Interviewer: The target is the addiction module toxin RelE from Bosea: MGDVYKFKPFARYARKAGISDAMLCRAAQEIEAGRVDADLGGGVVKQRVARDGEGRSGGFRTIVLFRVGTSLFFIRGFARNERDNITAVELTLLKQASAVTLSLPPAAIQKAIAAGEIIEIDCGVRS

The starting nanobody, numbered sequentially along its chain, is: EVQLVESGGGLVQAGGSLRLSCVASGISISMDMMAWYRQPPGNERDWVATIFLGFTQYADSVKGRFTVSRDNAKNTLYLQMNSLEPEDTATYYCWDYLDDIWGQGTLVTVSS

This is the structural model for those sequences.
Amino acid sequence: MGDVYKFKPFARYARKAGISDAMLCRAAQEIEAGRVDADLGGGVVKQRVARDGEGRSGGFRTIVLFRVGTSLFFIRGFARNERDNITAVELTLLKQASAVTLSLPPAAIQKAIAAGEIIEIDCGVRS
Amino acid sequence: EVQLVESGGGLVQAGGSLRLSCVASGISISMDMMAWYRQPPGNERDWVATIFLGFTQYADSVKGRFTVSRDNAKNTLYLQMNSLEPEDTATYYCWDYLDDIWGQGTLVTVSS
């Protein structure tokens, strides 16, 4: 499984929505296993994430991520009752942002992590 | 509350230059996915440029002529437009994708 990241704005969303890193790691494992809810092209994926620890009827959150090589970058989520359709205008922007992310050399990623703009998620890598 | 306010539009002769500003309040734009779009008269809104994590991309029609930049201290996004052509006539909007906020727009008219 490749590296899993979240962008800082997404980390704020996840905190408010009660989406843990463990829940994101399960979503990453599902995508690696080929269970992709919506592949929008250009590395842009829309995926539903079940909220962990809510029990019986915790509900889902729809999230958007970039699939870049073997790595995943979580970028945006939607509110519980928010429309989760992505408009043509939004998709154009997301594909451009995915292309930027794909072009990042490893040193630029490490610099973004040191600055707190990108956050690494530990998905079952034995410490 | 979040606001984006564009300014700097106006009438300019072909070959001229303008710098557009987009001032954000209520949020920091340093971490946001920001874009410039334009809407020519009677047409749909077209993508112009994106700035994300300090990296930039441009529509082919503006490459080499337009430059997007950000001043984090002033919480302001810029679009430097050089070698303007009549086809660049449009209302220019800035967009904060993560908050889904558009500015009100600033009109640029390029005369021959």
């Amino acid at each position: 499984m490749g590296d899993v990241y979240k962008f800082k704005p997404f980390a704020r969303y996840a905190r408010k929505a009660g989406i843990s890193d463990a829940m994101l790691c399960r979503a990453a494992q599902e995508i690696e296993a080929g269970r992709v809810d919506a592949d929008l092209g250009g590395g842009v994926v829309k995926q539903r994430v079940a909220r962990d620890g809510e029990g019986r009827s915790g509900g889902f959150r729809t999230i958007v991520l970039f699939r870049v090589g073997t790595s995943l970058f979580f970028i945006r989520g939607f509110a519980r009752n928010e429309r989760d359709n992505i408009t043509a205008v939004e998709l154009t922007l997301l594909k451009q942002a995915s292309a930027v992310t794909l072009s990042l050399p490893p040193a630029a990623i490490q610099k973004a992590i040191a600055a707190g703009e990108i956050i690494e998620i530990d998905c079952g890598v034995r410490s | 509350e979040v606001q984006l306010v564009e300014s700097g539009g106006g009438l300019v002769q072909a070959g001229g230059s303008l710098r557009l500003s987009c001032v954000a309040s209520g949020i920091s734009i340093s971490m946001d996915m920001m874009a410039w779009y334009r809407q020519p008269p009677g047409n749909e809104r077209d993508w112009v440029a994106t700035i994300f994590l300090g990296f930039t991309q441009y529509a082919d029609s503006v490459k080499g002529r337009f430059t997007v930049s950000r001043d984090n201290a002033k919480n302001t996004l810029y679009l430097q437009m050089n070698s303007l052509e009549p086809e660049d006539t449009a209302t220019y909007y800035c967009w904060d994708y993560l908050d889904d906020i558009w500015g009100q727009g600033t009109l640029v008219t390029v005369s021959s």

Designer: All structures and outcomes here are computed predictions, untested by experiment.

Interviewer: The first step is T50Y+Q57V, in the nanobody's CDR2. T50 touches target L93, and Q57 meets target Q96 and V100. What happens?

Designer: It ties in silico, so the start remains the incumbent. Y50 adds target V89 and E90, while V57 only grazes L93 and Q96. Gain and loss may cancel.

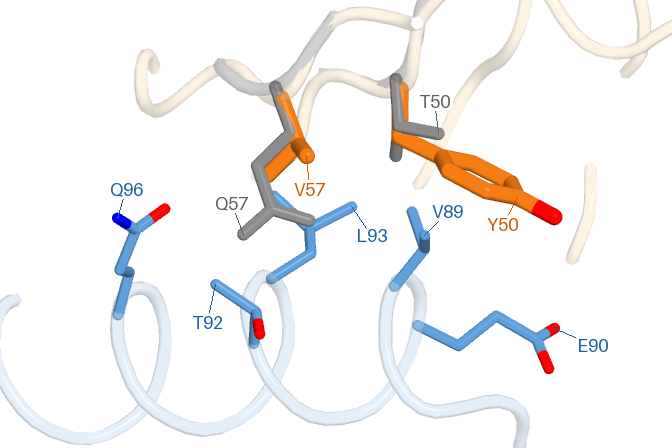
T50Y+Q57V near target V89, E90, L93 and Q96, with old side chains gray, new ones orange and target residues blue. In every panel, a dashed line is a polar contact in that particular model; only those that persist from model to model count as bonds in the text.

Interviewer: What about Y97W, in CDR3? The tyrosine lies against target R76, E90, L93 and L94, hydrogen-bonding to the first two.

Designer: It outperforms the start by far in silico and becomes the incumbent. In a shifted pose, W97 contacts target R76, E90 and L94, hydrogen-bonding to E90 and, through backbone, R76. Binder M31 gains target F7 and P9. The larger ring probably fills this partly polar site better.

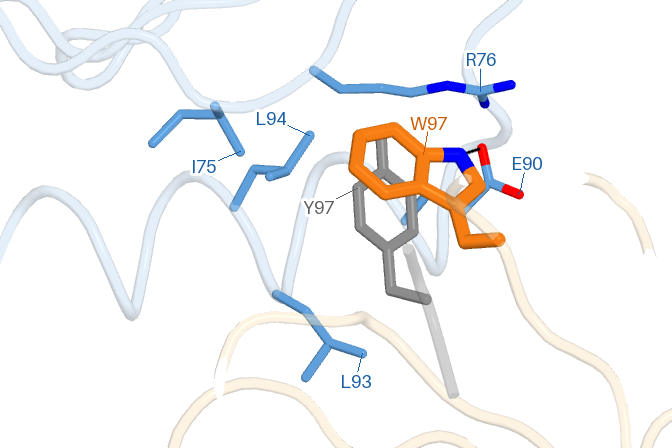
Y97W beside target R76, E90, L93 and L94.

Interviewer: And S28L+M31V, in CDR1? S28 brushes target P9 and E117; M31 rests on both, plus F7 and I118.

Designer: The pair underperforms in silico. L28 settles against target E117, but V31 loses I118, perhaps for want of methionine's reach.

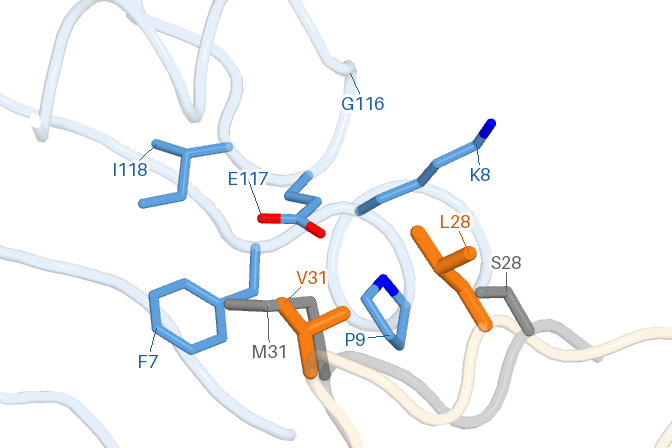
S28L+M31V near target F7, P9, E117 and I118.

Interviewer: Take T50L+F55W. T50 contacts target L93, and F55 covers target Q96, A97 and V100.

Designer: In silico, this underperforms the incumbent. L50 keeps target L93, while W55 retains only V100. The bulkier ring may fit the helix surface poorly, though the mutations aren't separated.

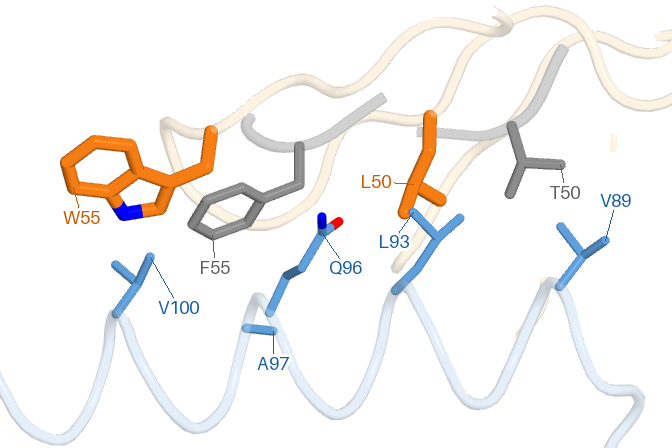
T50L+F55W near target L93, Q96, A97 and V100.

Interviewer: How does F52M+W97Y fare? F52 sits among target F66, L93, L94 and A97, and W97 holds target R76, E90 and L94.

Designer: It underperforms by a wide margin in silico. The pose moves, leaving M52 on target F7 and V100, and Y97 on L93 alone. Undoing the tryptophan probably explains part of the loss.

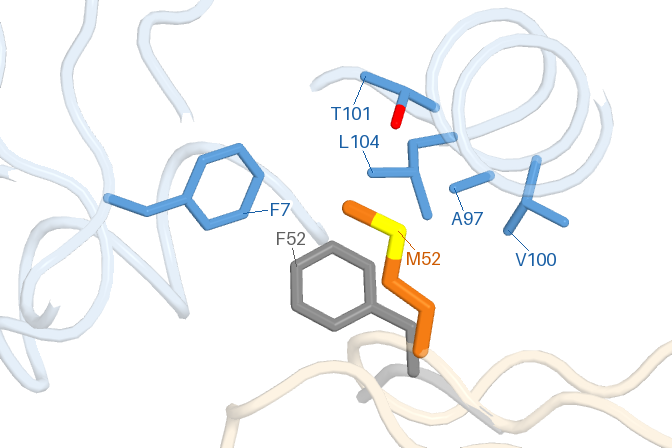
F52M near target F7, A97 and V100, with the old binder overlaid on the new pose.

Interviewer: Suppose W97S alone replaces that ring against target R76, E90 and L94.

Designer: The result underperforms heavily in silico. S97 makes no lasting target contact, suggesting that a large side chain here anchors the interface.

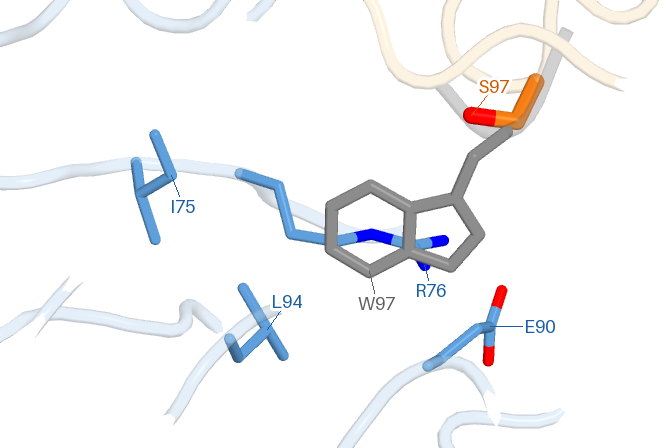
W97S beside target R76, E90 and L94.

Interviewer: In CDR3, D99 forms a salt bridge with target R12. What does D99Y do?

Designer: It comes out level in silico, and the incumbent stays. Y99 leans on target Y13 and hydrogen-bonds to its backbone, possibly compensating for the lost charge pair.

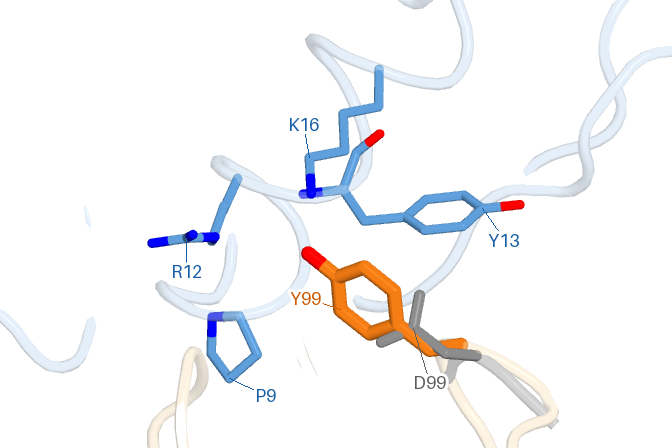
D99Y near target R12 and Y13.

Interviewer: Consider M33N+F52W. M33, in CDR1, touches target E90, L93 and L94; F52 touches target F66, L93, L94 and A97.

Designer: Together they underperform in silico. The binder repositions, with W52 on target F7, A97 and V100 and hydrogen-bonded to T101. N33 merely skims target E117, so lost hydrophobic contact with the leucines may be the cost.

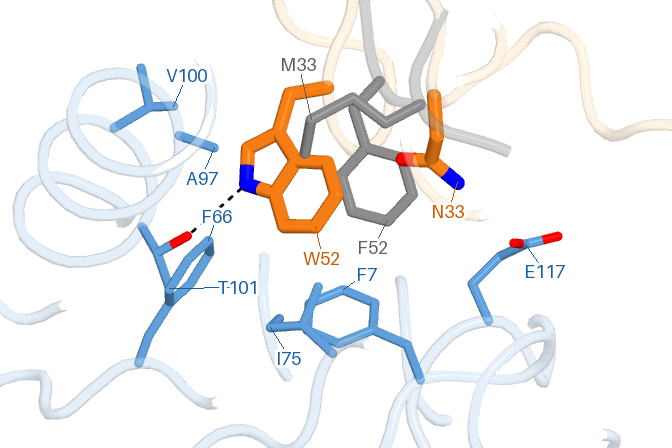
M33N+F52W near target F7, A97, V100, T101 and E117, with the old binder overlaid on the new pose.

Interviewer: And S28T+L98I? S28 grazes target P9 and E117. L98, in CDR3, contacts target P9 and R76, with a backbone hydrogen bond to R76.

Designer: This outperforms the incumbent in silico and replaces it. I98 keeps the same contacts, and T28 only brushes target K8, P9 and R12. The contacts don't explain the gain.

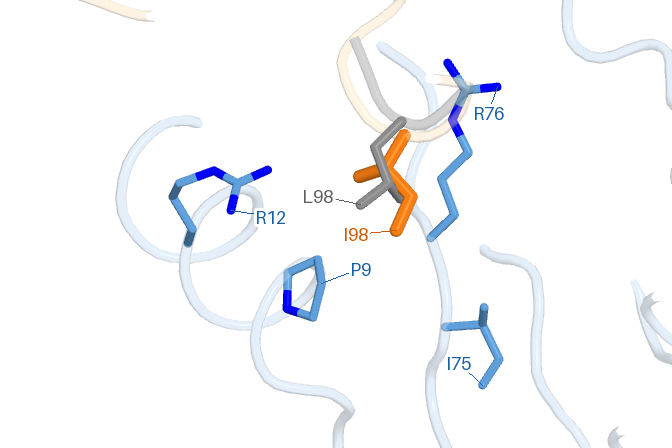
L98I near target P9 and R76.

Interviewer: What of Q57W+D99R? Q57 now lies on target V89 and L93, and D99 pairs with target R12.

Designer: It underperforms severely in silico, with no reliable docking arrangement. Arginine could repel target R12, or tryptophan could crowd the helix, but both are inferences.

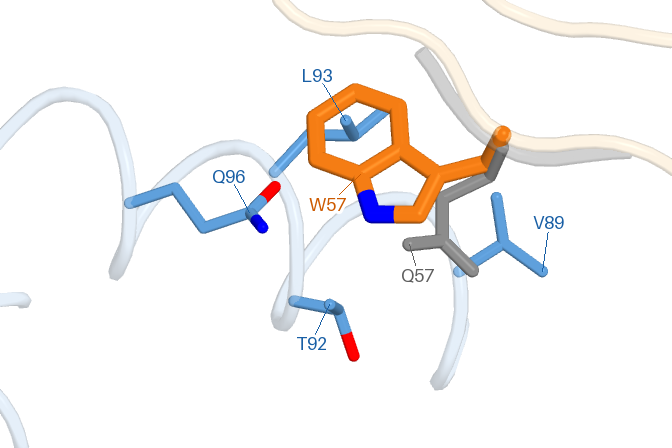
Q57W near target V89 and L93, with the variant overlaid on the earlier design's pose.

Interviewer: How about F52S alone, where the ring meets target F66, L93, L94 and A97?

Designer: In silico it underperforms drastically, and its placement on the target is uncertain. Serine is probably too small and polar for this hydrophobic patch.

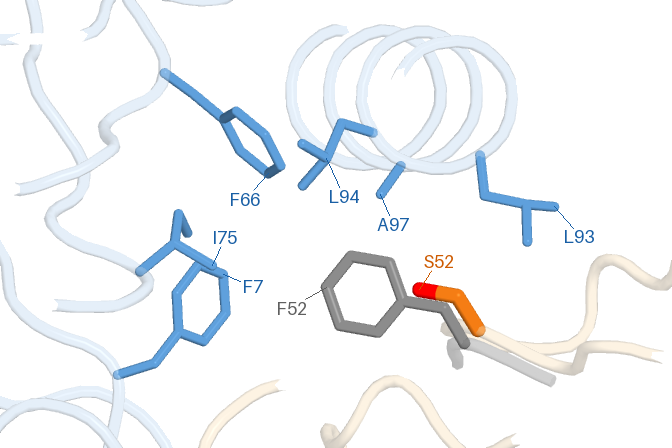
F52S with target F66, L93, L94 and A97.

Interviewer: In CDR1, G26 skims target R12, and M31 contacts target F7, P9 and E117. What follows from G26N+M31L?

Designer: That variant underperforms in silico. The pose changes, and neither new residue keeps a stable target contact. Branched leucine may fit less well than flexible methionine, though losing glycine could also reshape the loop.

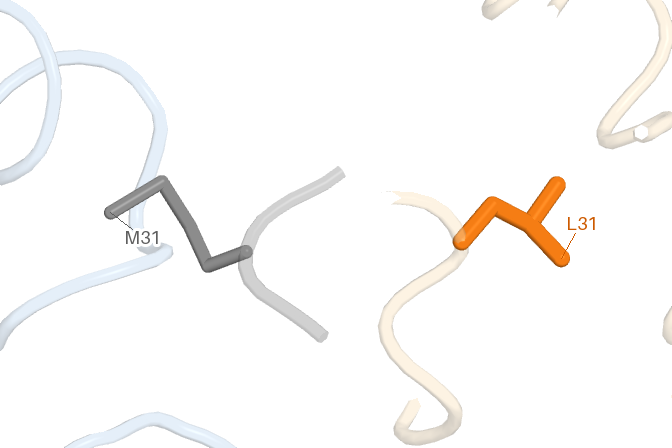
M31L, with the old binder overlaid on the new pose and no target residue close enough to draw.

Interviewer: And G26N+I98Q? G26 has that light touch on target R12, while I98 holds target P9 and R76.

Designer: It underperforms sharply in silico. In an altered pose, N26 has no steady partner, and Q98 meets target P9 and I75 but loses R76, backbone bond included. A polar side chain may suit this spot poorly, but G26N could share the blame.

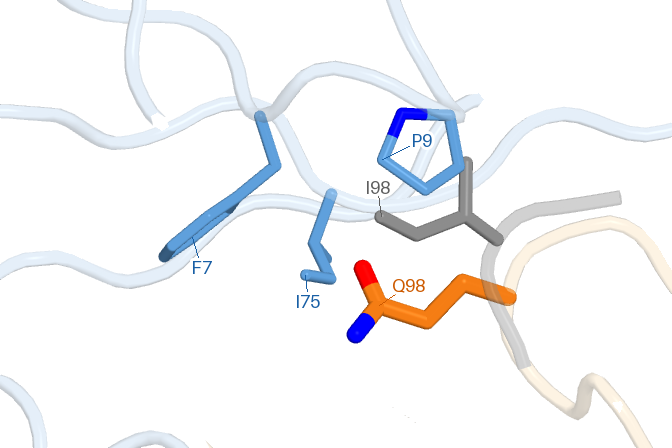
I98Q near target F7, P9 and I75, with the old binder overlaid on the new pose.

Interviewer: Now F52Y+I98M. F52 sits on target F66, L93, L94 and A97, and I98 on target P9 and R76.

Designer: The combination outperforms in silico, making it the incumbent. Y52 contacts target F7, A97 and V100 and hydrogen-bonds to T101. M98 lies on target F7 and P9, and binder L53 gains target V100 and L104. Better hydrophobic coverage may help. W52 has the same partners in a losing pair, so the hydrogen bond is no guarantee.

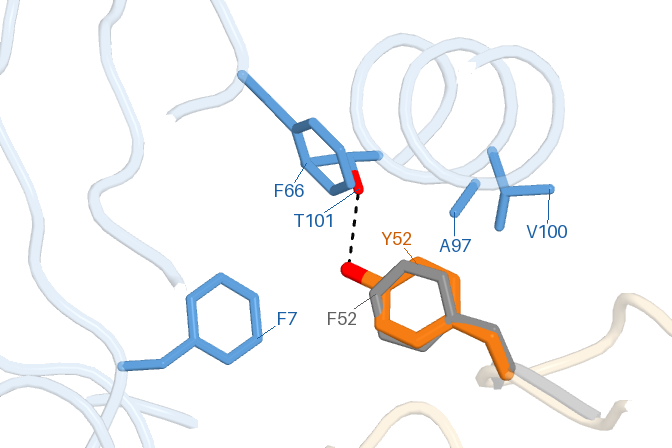
F52Y near target F7, A97, V100 and T101, with the old binder overlaid on the new pose.

Interviewer: What about Y52H+F55Y? Y52 engages target F7, A97, V100 and T101; F55 covers target L93, Q96 and V100.

Designer: In silico, it underperforms greatly. H52 only grazes target L93, L94 and A97, and Y55 loses L93. More polar rings seem a poor trade here, though their effects are entangled.

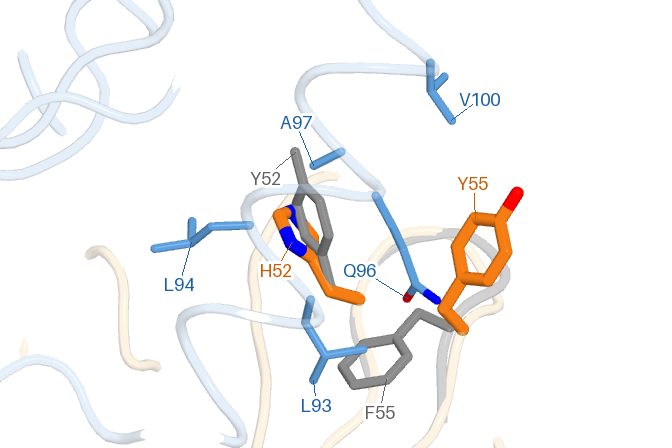
Y52H+F55Y near target L93, L94, Q96, A97 and V100.

Interviewer: In CDR3, D100 forms a salt bridge with target R76 but sits near the like-charged target E82. How does D100Y do?

Designer: It underperforms by far in silico. Y100 rests on target R76 and E90, but the pose shifts and binder M33, F55 and Q57 lose target L93. The salt bridge apparently outweighs any repulsion.

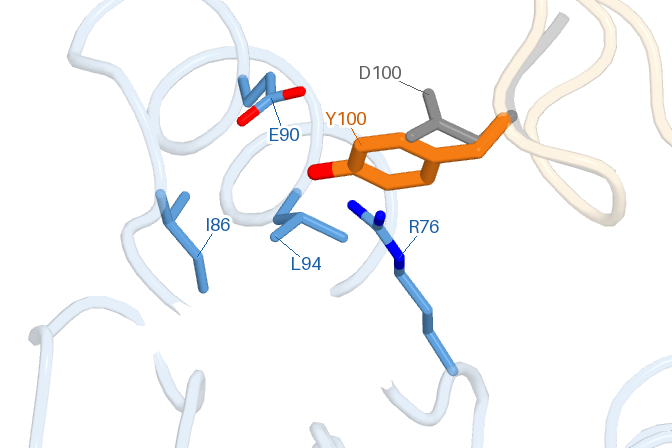
D100Y near target R76 and E90.

Interviewer: And L53Y, in CDR2, where leucine contacts target V100 and L104?

Designer: This underperforms badly in silico. Y53 turns up against target F7 and P9 as the binder moves, and binder M31 loses target F7, E117 and I118. The ring may be too bulky for leucine's site.

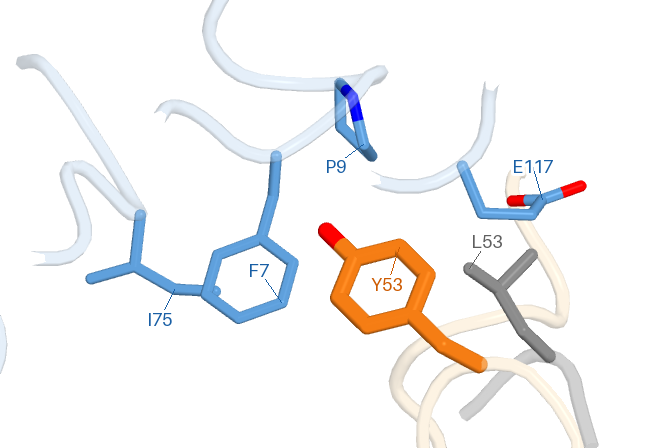
L53Y near target F7 and P9, with the old binder overlaid on the new pose.

Interviewer: Which design is best overall?

Designer: The one carrying S28T+F52Y+Y97W+L98M, which far outperforms the start in silico and has a confidently predicted interface: EVQLVESGGGLVQAGGSLRLSCVASGITISMDMMAWYRQPPGNERDWVATIYLGFTQYADSVKGRFTVSRDNAKNTLYLQMNSLEPEDTATYYCWDWMDDIWGQGTLVTVSS

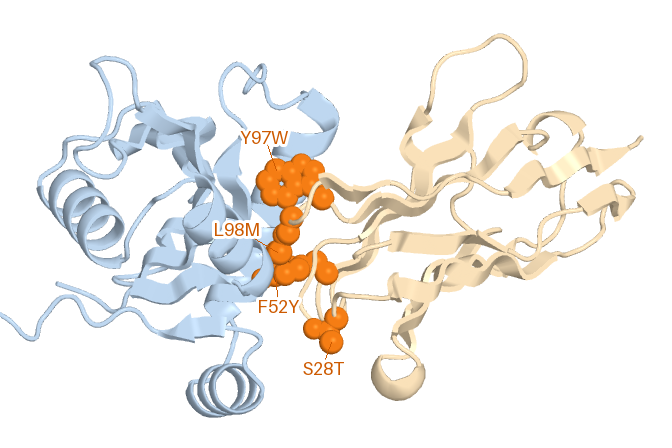
The final complex, with the target pale blue, the binder pale orange and side chains differing from the start as orange spheres.

Interviewer: What does this target want from a binder?

Designer: The predictions favor tryptophan at binder 97, against target V64, I75, R76 and L94, and tyrosine or phenylalanine at 52, beside target A97. They favor hydrophobic support from binder M33, L53 and F55 along the target's L93 to L104 stretch, and from M31 and M98 around target F7. Binder D100 should keep its charge pairing with target R76, whereas 99 tolerates tyrosine.

They disfavor serine at 52 or 97 and tyrosine at 53 or 100. Branched residues at 31, polar ones at 33 or 98, arginine at 99 and larger rings at 55 or 57 also look risky, though that evidence comes only from paired mutations.